# Shaping a minibinder against an outer membrane protein

The surface this binder covers has a hydrophobic helix near the target's N-terminus, loops bearing charged side chains, and a neighbouring patch of aromatic and aliphatic residues. The target is an outer membrane protein beta-barrel domain-containing protein from the Bacteroidota/Chlorobiota group.

Target sequence: MKKVTLLLVISFLTMGLLAQNRGTAPLARGEKQINFGAGIYQKGIPAYFSVDFALHKDVTLTPEVHAVFPFPGEKFKGGFMMKADYHWNYLIGIPANYDFYAGARAGVSFGEDIYPDLGIQVGGRWYWSSVWGMNLELAAGTGFGFTFGLSVKL

The 92-residue minibinder meets it with two helices and starts from this sequence: HHHHPSPEEQKEIERIQKKTIPKLKKAIKDIEADVAELAEEIAKLKASIKFLKGSGEGYDAYLDYFFALLQYNIKKIMLKELRIMLALLEAA

In silico complex, binder last:
Amino acid sequence: MKKVTLLLVISFLTMGLLAQNRGTAPLARGEKQINFGAGIYQKGIPAYFSVDFALHKDVTLTPEVHAVFPFPGEKFKGGFMMKADYHWNYLIGIPANYDFYAGARAGVSFGEDIYPDLGIQVGGRWYWSSVWGMNLELAAGTGFGFTFGLSVKL
Amino acid sequence: HHHHPSPEEQKEIERIQKKTIPKLKKAIKDIEADVAELAEEIAKLKASIKFLKGSGEGYDAYLDYFFALLQYNIKKIMLKELRIMLALLEAA
């Protein structure tokens, strides 16, 4: 009885502390942001460039182009993805100089053949200025791995 | 389990209460404001969707309505949980 109450209190204190900051995602509706960088995928080293379009205070739609420079024994791949992300800032009280999002993506990959491509992602950002930030994203689907890079609010 | 907290345990309990209860009350007040703002937004979006139903301009309003309703329901659940937590802390 007291142990369950203590666990509930600790869990709710964590939630309450997050909710004390009225959260907001970094981009307001209509704002744009570019992202670029590299990473480590299972099959090679990606390089990417993307543009975030904020369709809602908490939702971005993000066209992305990328290339994967293969490890030995793998083949070169390029691709175009459209990502849709929900930003959790408002729900869990994260201030706008951070970002935490999850979403899905769909697009096409180019290599020896052209084929449809699907995935999911979770990621985050930290802005050190009003314009510049770092991003990190974990992805599953076409490629398993992560990317990291810079974000620039437009 | 503690029938008589030590002086050091009593001091830690008082520190937790002093630090945590005001933060929790502030979070509840902020979430109450969020719920009220979302309820007003939902009412406005319902009216806009009804007015725009025949014009083809309702797509953005449907998107906004969906997310406002989702956020409203989640914030209401959060508010209920935080009020329970506050009641437990104040009763302890």

All structures and binding effects here are model predictions, so experiments might tell a different story. Every mutation is in the binder, and each variant is built on and compared with the baseline, the best design so far. Only beneficial variants are carried forward.

## 1. Asp64Ala

Problem: Asp64, on binder helix 2, forms a salt bridge with target Arg29. What happens when alanine replaces it?

Solution: Predicted binding is much weaker, and the binder has no reliable placement. Alanine cannot pair with arginine, which suggests that this bridge anchors the helix.

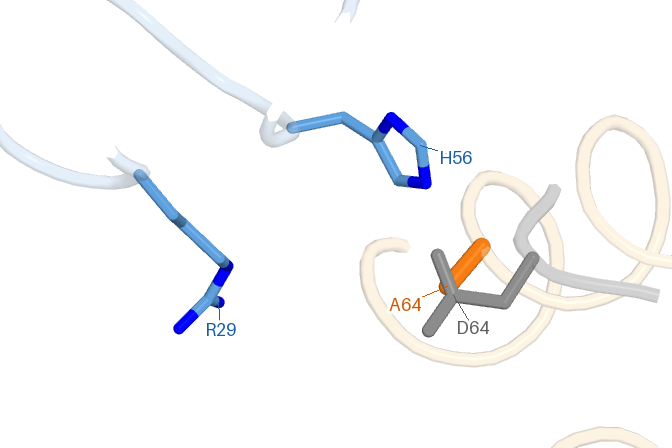
Asp64Ala near target Arg29 and His56, with the old side chain gray, the new one orange and target residues blue. In every panel, a dashed line is a polar contact in that particular model; the description keeps to bonds found in a majority of the models.

## 2. Gln71Met

Problem: Gln71, on helix 2, hydrogen-bonds to target Asp58 and Tyr86 and rests against target Tyr90 and Leu91. How does methionine fare here?

Solution: The mutation is predicted to be strongly deleterious, leaving the complex uncertain. Methionine is similar in length but lacks the amide, so the site probably needs hydrogen bonding.

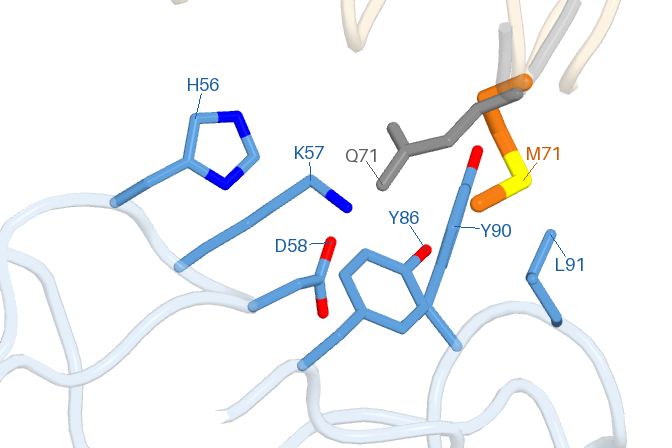
Gln71Met, overlaid on the earlier design's pose, near target Asp58, Tyr86, Tyr90 and Leu91.

## 3. Gln71His

Problem: What if the same glutamine, bonded to target Asp58 and Tyr86, becomes histidine?

Solution: Predicted binding is stronger, and this variant becomes the baseline. His71 keeps the hydrogen bond to target Tyr86 and touches target Asp58, Tyr90 and Leu91. Its ring plausibly combines a polar nitrogen with a flat packing surface, making the bond to Asp58 dispensable.

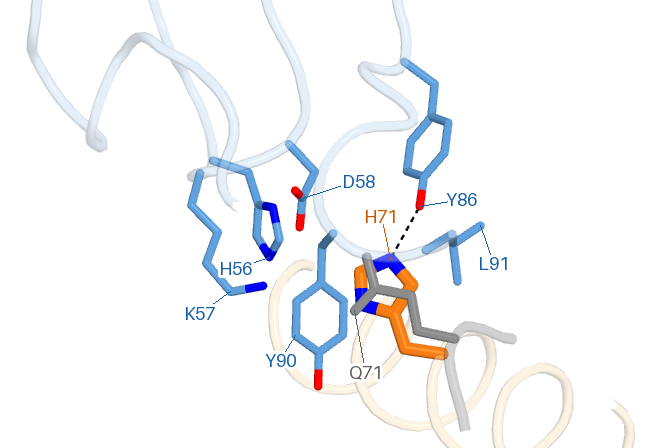
Gln71His among target Asp58, Tyr86, Tyr90 and Leu91.

## 4. Leu24Met+Lys26Leu+Phe67Met

Problem: Leu24 and Lys26, on helix 1, have no lasting target contact, while Phe67, on helix 2, lies against target His56, Val59 and Tyr86. What do three hydrophobic replacements do?

Solution: The combination is predicted to be neutral, so the baseline stands. Met67 keeps the same partners, Met24 meets target Thr14, and Leu26 grazes target Leu18. The binder shifts, its Ile13 reaching target Lys3, Val4 and Leu7 while its Lys75 loses a hydrogen bond to the target Tyr90 backbone. Gains and losses may cancel.

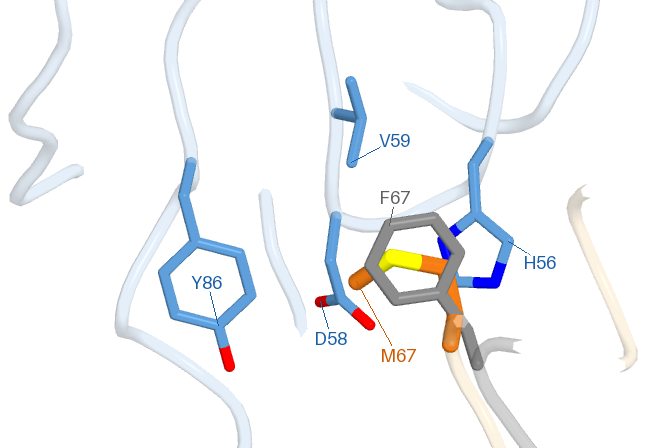
Phe67Met beside target His56, Val59 and Tyr86.

## 5. Thr20Glu+Tyr59Asp+Leu70Pro

Problem: Thr20 lies on helix 1, Tyr59 and Leu70 on helix 2, and none consistently touches the target. What follows from two acids and a proline?

Solution: Together they are predicted to be beneficial, and all three join the baseline. Only Glu20 reaches the target, brushing its Met15. The binder moves, so Ile13 meets target Val4, Lys75 hydrogen-bonds to the target Leu91 backbone, and His71 leaves that leucine. The repositioning may help, but no single mutation can be credited.

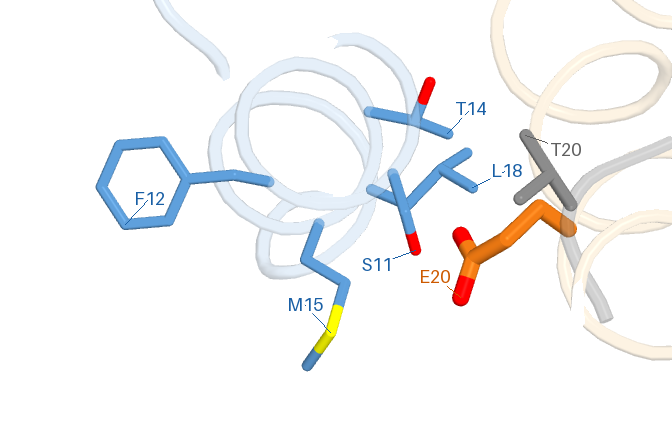
Thr20Glu near target Phe12, Thr14 and Met15.

## 6. Lys23Leu

Problem: Lys23, on helix 1, lightly touches target Met15. Does leucine change anything?

Solution: Predicted binding is about the same, and lysine stays. Leu23 only skims target Gln20, so this position seems peripheral.

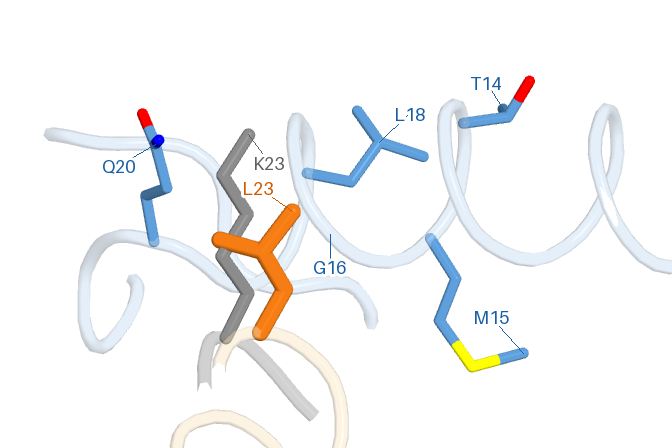
Lys23Leu near target Met15, Leu18 and Gln20.

## 7. Leu38Ser

Problem: Leu38, on helix 1, sits against target Tyr90. What is the effect of serine?

Solution: Predicted binding is far weaker, with no well-defined complex. Small, polar serine probably cannot cover the aromatic ring as leucine does.

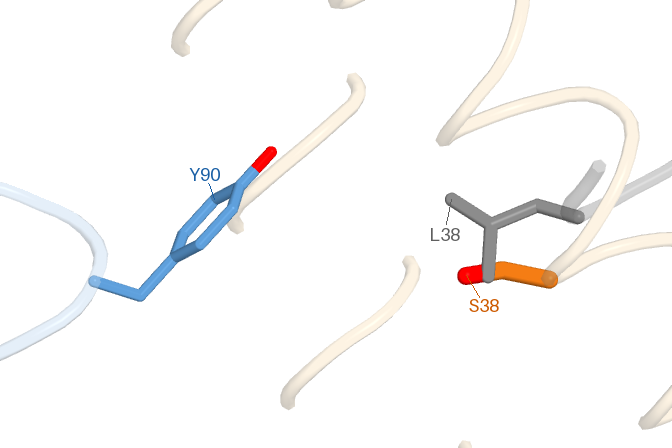
Leu38Ser beside target Tyr90.

## 8. Ile13Leu+His71Tyr

Problem: Ile13, on helix 1, contacts target Val4, while His71 bonds to target Tyr86 and touches target Tyr90. How do leucine and tyrosine compare?

Solution: The pair is predicted to be strongly deleterious, and its contacts cannot be assigned reliably. Tyrosine may be too long to reproduce histidine's hydrogen bond, though Ile13Leu could contribute.

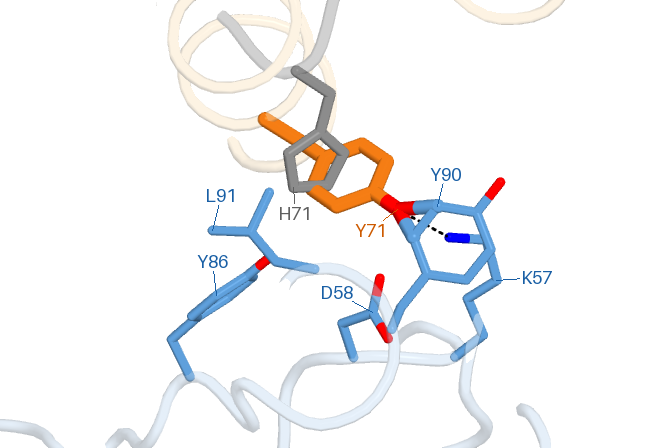
His71Tyr near target Asp58, Tyr86 and Tyr90.

## 9. Lys23Leu+His71Pro

Problem: Lys23 grazes target Met15, and His71 engages target Tyr86 and Tyr90. What happens with leucine and proline?

Solution: Predicted binding is much weaker. Leu23 has no lasting contact, and Pro71 touches target Tyr90 without bonding to Tyr86. The shifted binder gains contact with target Leu13 but loses contacts with target Val4, Leu8 and Arg29. Since Lys23Leu alone appears neutral, proline is the likely cause: it lacks a polar side chain and can distort helices.

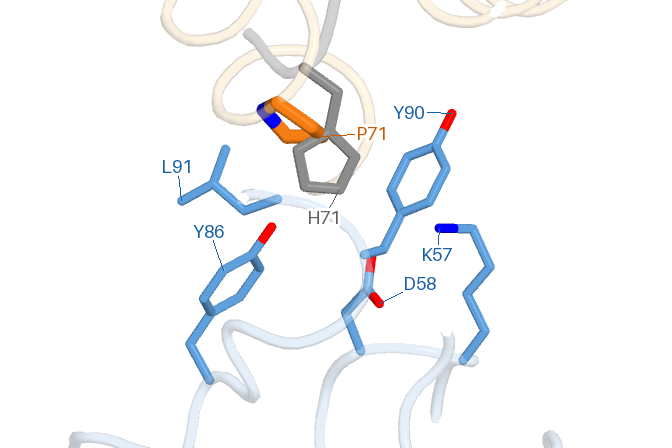
His71Pro near target Tyr86, Tyr90 and Leu91.

## 10. Ala27Phe+Glu37Gln

Problem: On helix 1, Ala27 has no regular target partner, and Glu37 forms a salt bridge with target Arg22. What do a ring and an amide bring?

Solution: This variant is predicted to be highly deleterious and has no dependable binding mode. Glutamine removes the bridge's negative charge and phenylalanine may crowd the interface, but the effects cannot be separated.

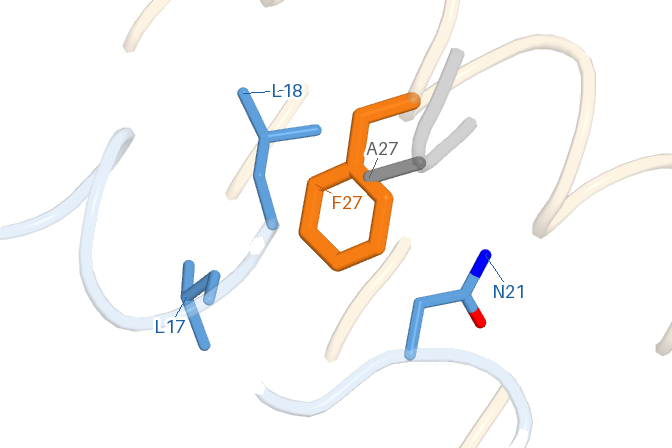
Ala27Phe near target Leu17, Leu18 and Asn21.

## 11. Glu37Arg+Asp60Asn

Problem: Glu37 pairs with target Arg22, and Asp60, on helix 2, touches target Arg29. What if one charge is reversed and the other removed?

Solution: Predicted binding is weaker. Arg37 trades the salt bridge for a hydrogen bond to target Tyr90, while Asn60 still touches target Arg29. Binder Asp30, Leu38 and Lys75 lose their respective links to target Arg22, Tyr90 and Leu91. Removing acids near two arginines plausibly costs more than the new bond returns.

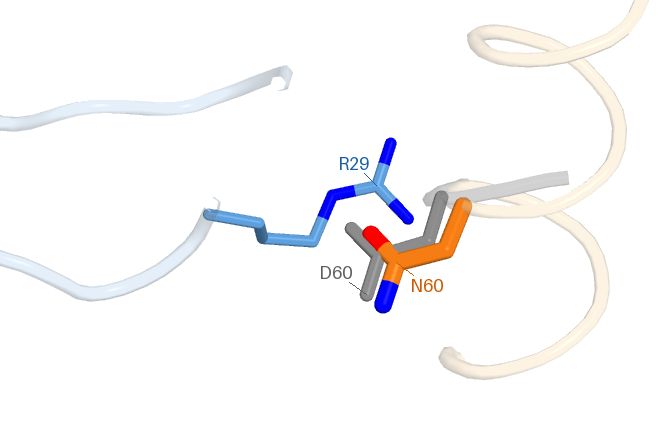
Asp60Asn beside target Arg29.

## 12. Ile42Leu+His71Pro

Problem: Ile42, on helix 1, makes no persistent target contact, whereas His71 meets target Tyr86 and Tyr90. How does this pairing of leucine and proline fare?

Solution: Predicted binding weakens sharply, and the binder's position is unresolved. As in variant 9, proline is the likelier cause, although Ile42Leu is not tested alone.

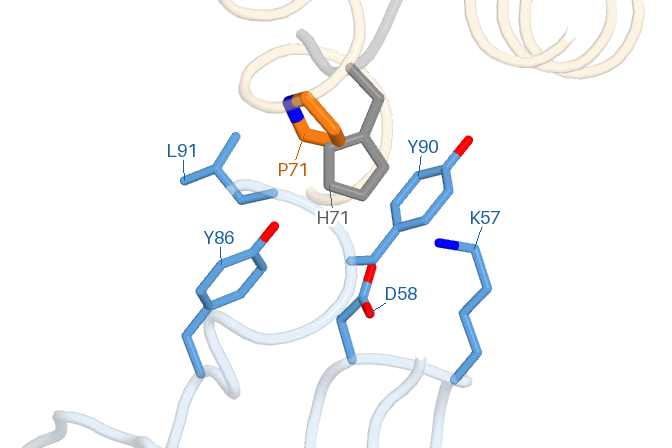
His71Pro among target Asp58, Tyr86 and Tyr90.

## 13. Asp34Ser+Leu63Ala

Problem: Asp34, on helix 1, forms a salt bridge with target Arg22 and touches target Tyr90. Leu63, on helix 2, contacts target Leu55 and His56. What do smaller side chains do?

Solution: They are predicted to be strongly deleterious, with no trustworthy arrangement of the chains. The lost charge, the lost hydrophobic bulk or both could be responsible.

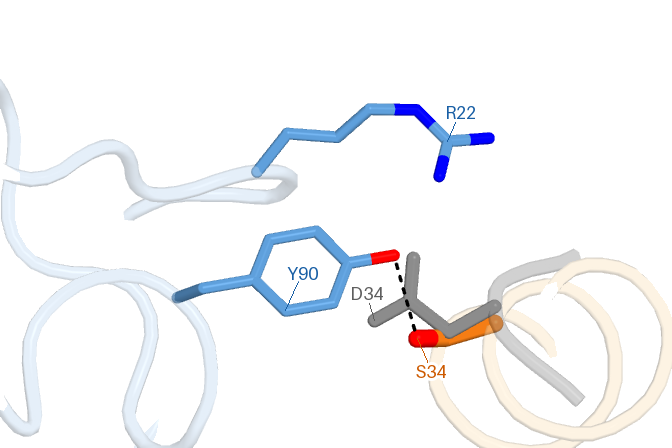
Asp34Ser near target Arg22 and Tyr90.

## 14. Leu24Asn+His71Met

Problem: Leu24 lacks a consistent target partner, and His71 bonds to target Tyr86 beside Tyr90. What follows from asparagine and methionine?

Solution: Predicted binding is far weaker, and no clear complex emerges. This echoes variant 2, where methionine also removes the polar group at position 71, though Leu24Asn may add to the loss.

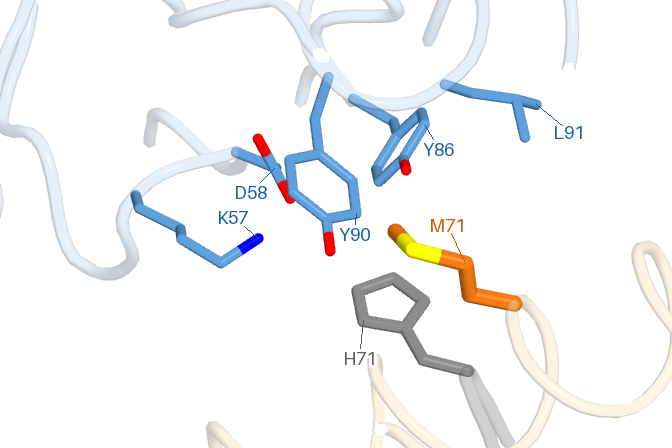
His71Met near target Asp58, Tyr86 and Tyr90.

## 15. Ile31Leu+Met85Gln

Problem: In the baseline, neither Ile31 on helix 1 nor Met85 on helix 2 stays in touch with the target. Do leucine and glutamine make a difference?

Solution: The pair is predicted to be beneficial and enters the baseline. Leu31 has no regular partner, Gln85 brushes target Ser11, Thr14 and Met15, and binder Lys75 loses its bond to the target Leu91 backbone. Glutamine may suit the nearby hydroxyl groups, but these faint contacts do not explain the gain.

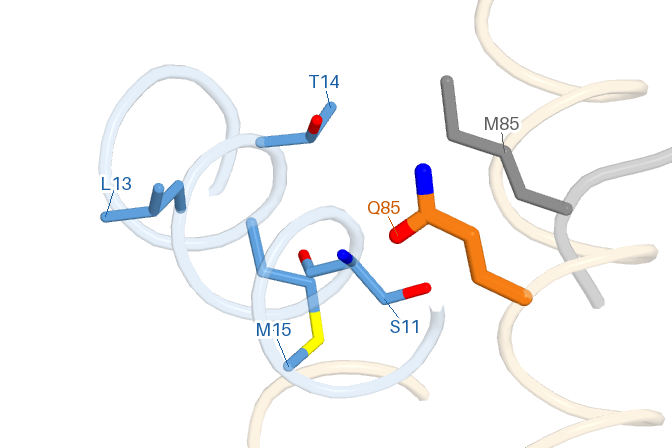
Met85Gln near target Ser11, Thr14 and Met15.

## 16. Glu37Lys+Leu38Glu

Problem: Glu37 pairs with target Arg22, and Leu38 lies against target Tyr90. What happens with lysine and glutamate?

Solution: Predicted binding is much weaker, without a credible docked structure. Lysine probably repels the arginine, and glutamate is a poor substitute for leucine against a ring. Either could account for the loss.

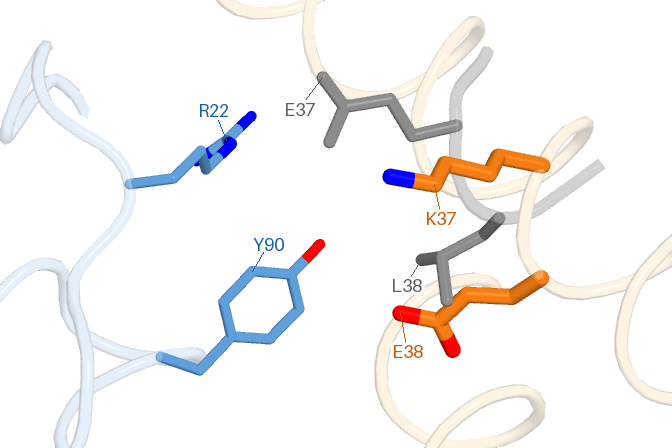
Glu37Lys+Leu38Glu beside target Arg22 and Tyr90.

## The resulting design

The best design is variant 15, which carries Thr20Glu+Ile31Leu+Tyr59Asp+Leu70Pro+Gln71His+Met85Gln. Its predicted binding is much stronger than the starting design's, and its interface is modelled with confidence.

Final sequence: HHHHPSPEEQKEIERIQKKEIPKLKKAIKDLEADVAELAEEIAKLKASIKFLKGSGEGDDAYLDYFFALPHYNIKKIMLKELRIQLALLEAA

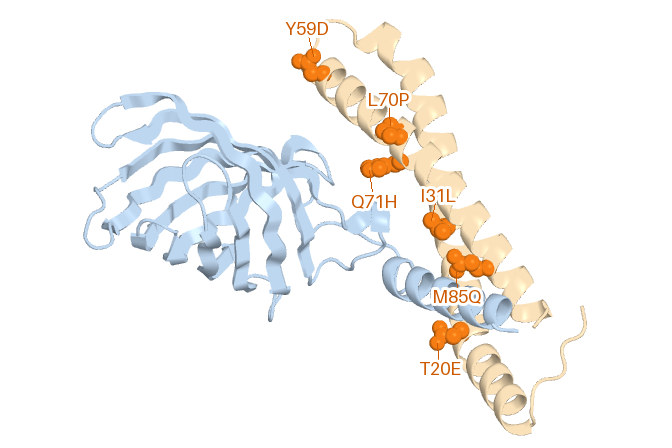
The final complex, with the target pale blue, the binder pale orange and side chains that differ from the start as orange spheres.

## What this target wants

The predictions favor acids facing the target's arginines: binder Asp34 and Glu37 at Arg22, and binder Asp64 at Arg29. Only Asp64 is tested alone. At binder position 71, they favor a modestly sized side chain that hydrogen-bonds to target Tyr86, with histidine ahead of glutamine.

Hydrophobic side chains complete the modelled interface. Binder Leu38 covers target Tyr90, Leu63 meets target His56, and Ile74 meets target Leu91. Binder Phe67 lies against target His56, Val59 and Tyr86, where methionine also seems tolerated. Binder Ile16, Leu24 and Leu89 line the target's N-terminal helix, though their individual contributions are unknown.

The predictions argue against removing or reversing the bridging charges, making position 38 polar, or putting methionine, proline or probably tyrosine at position 71. With that core intact, they leave room for change at positions with little direct target contact.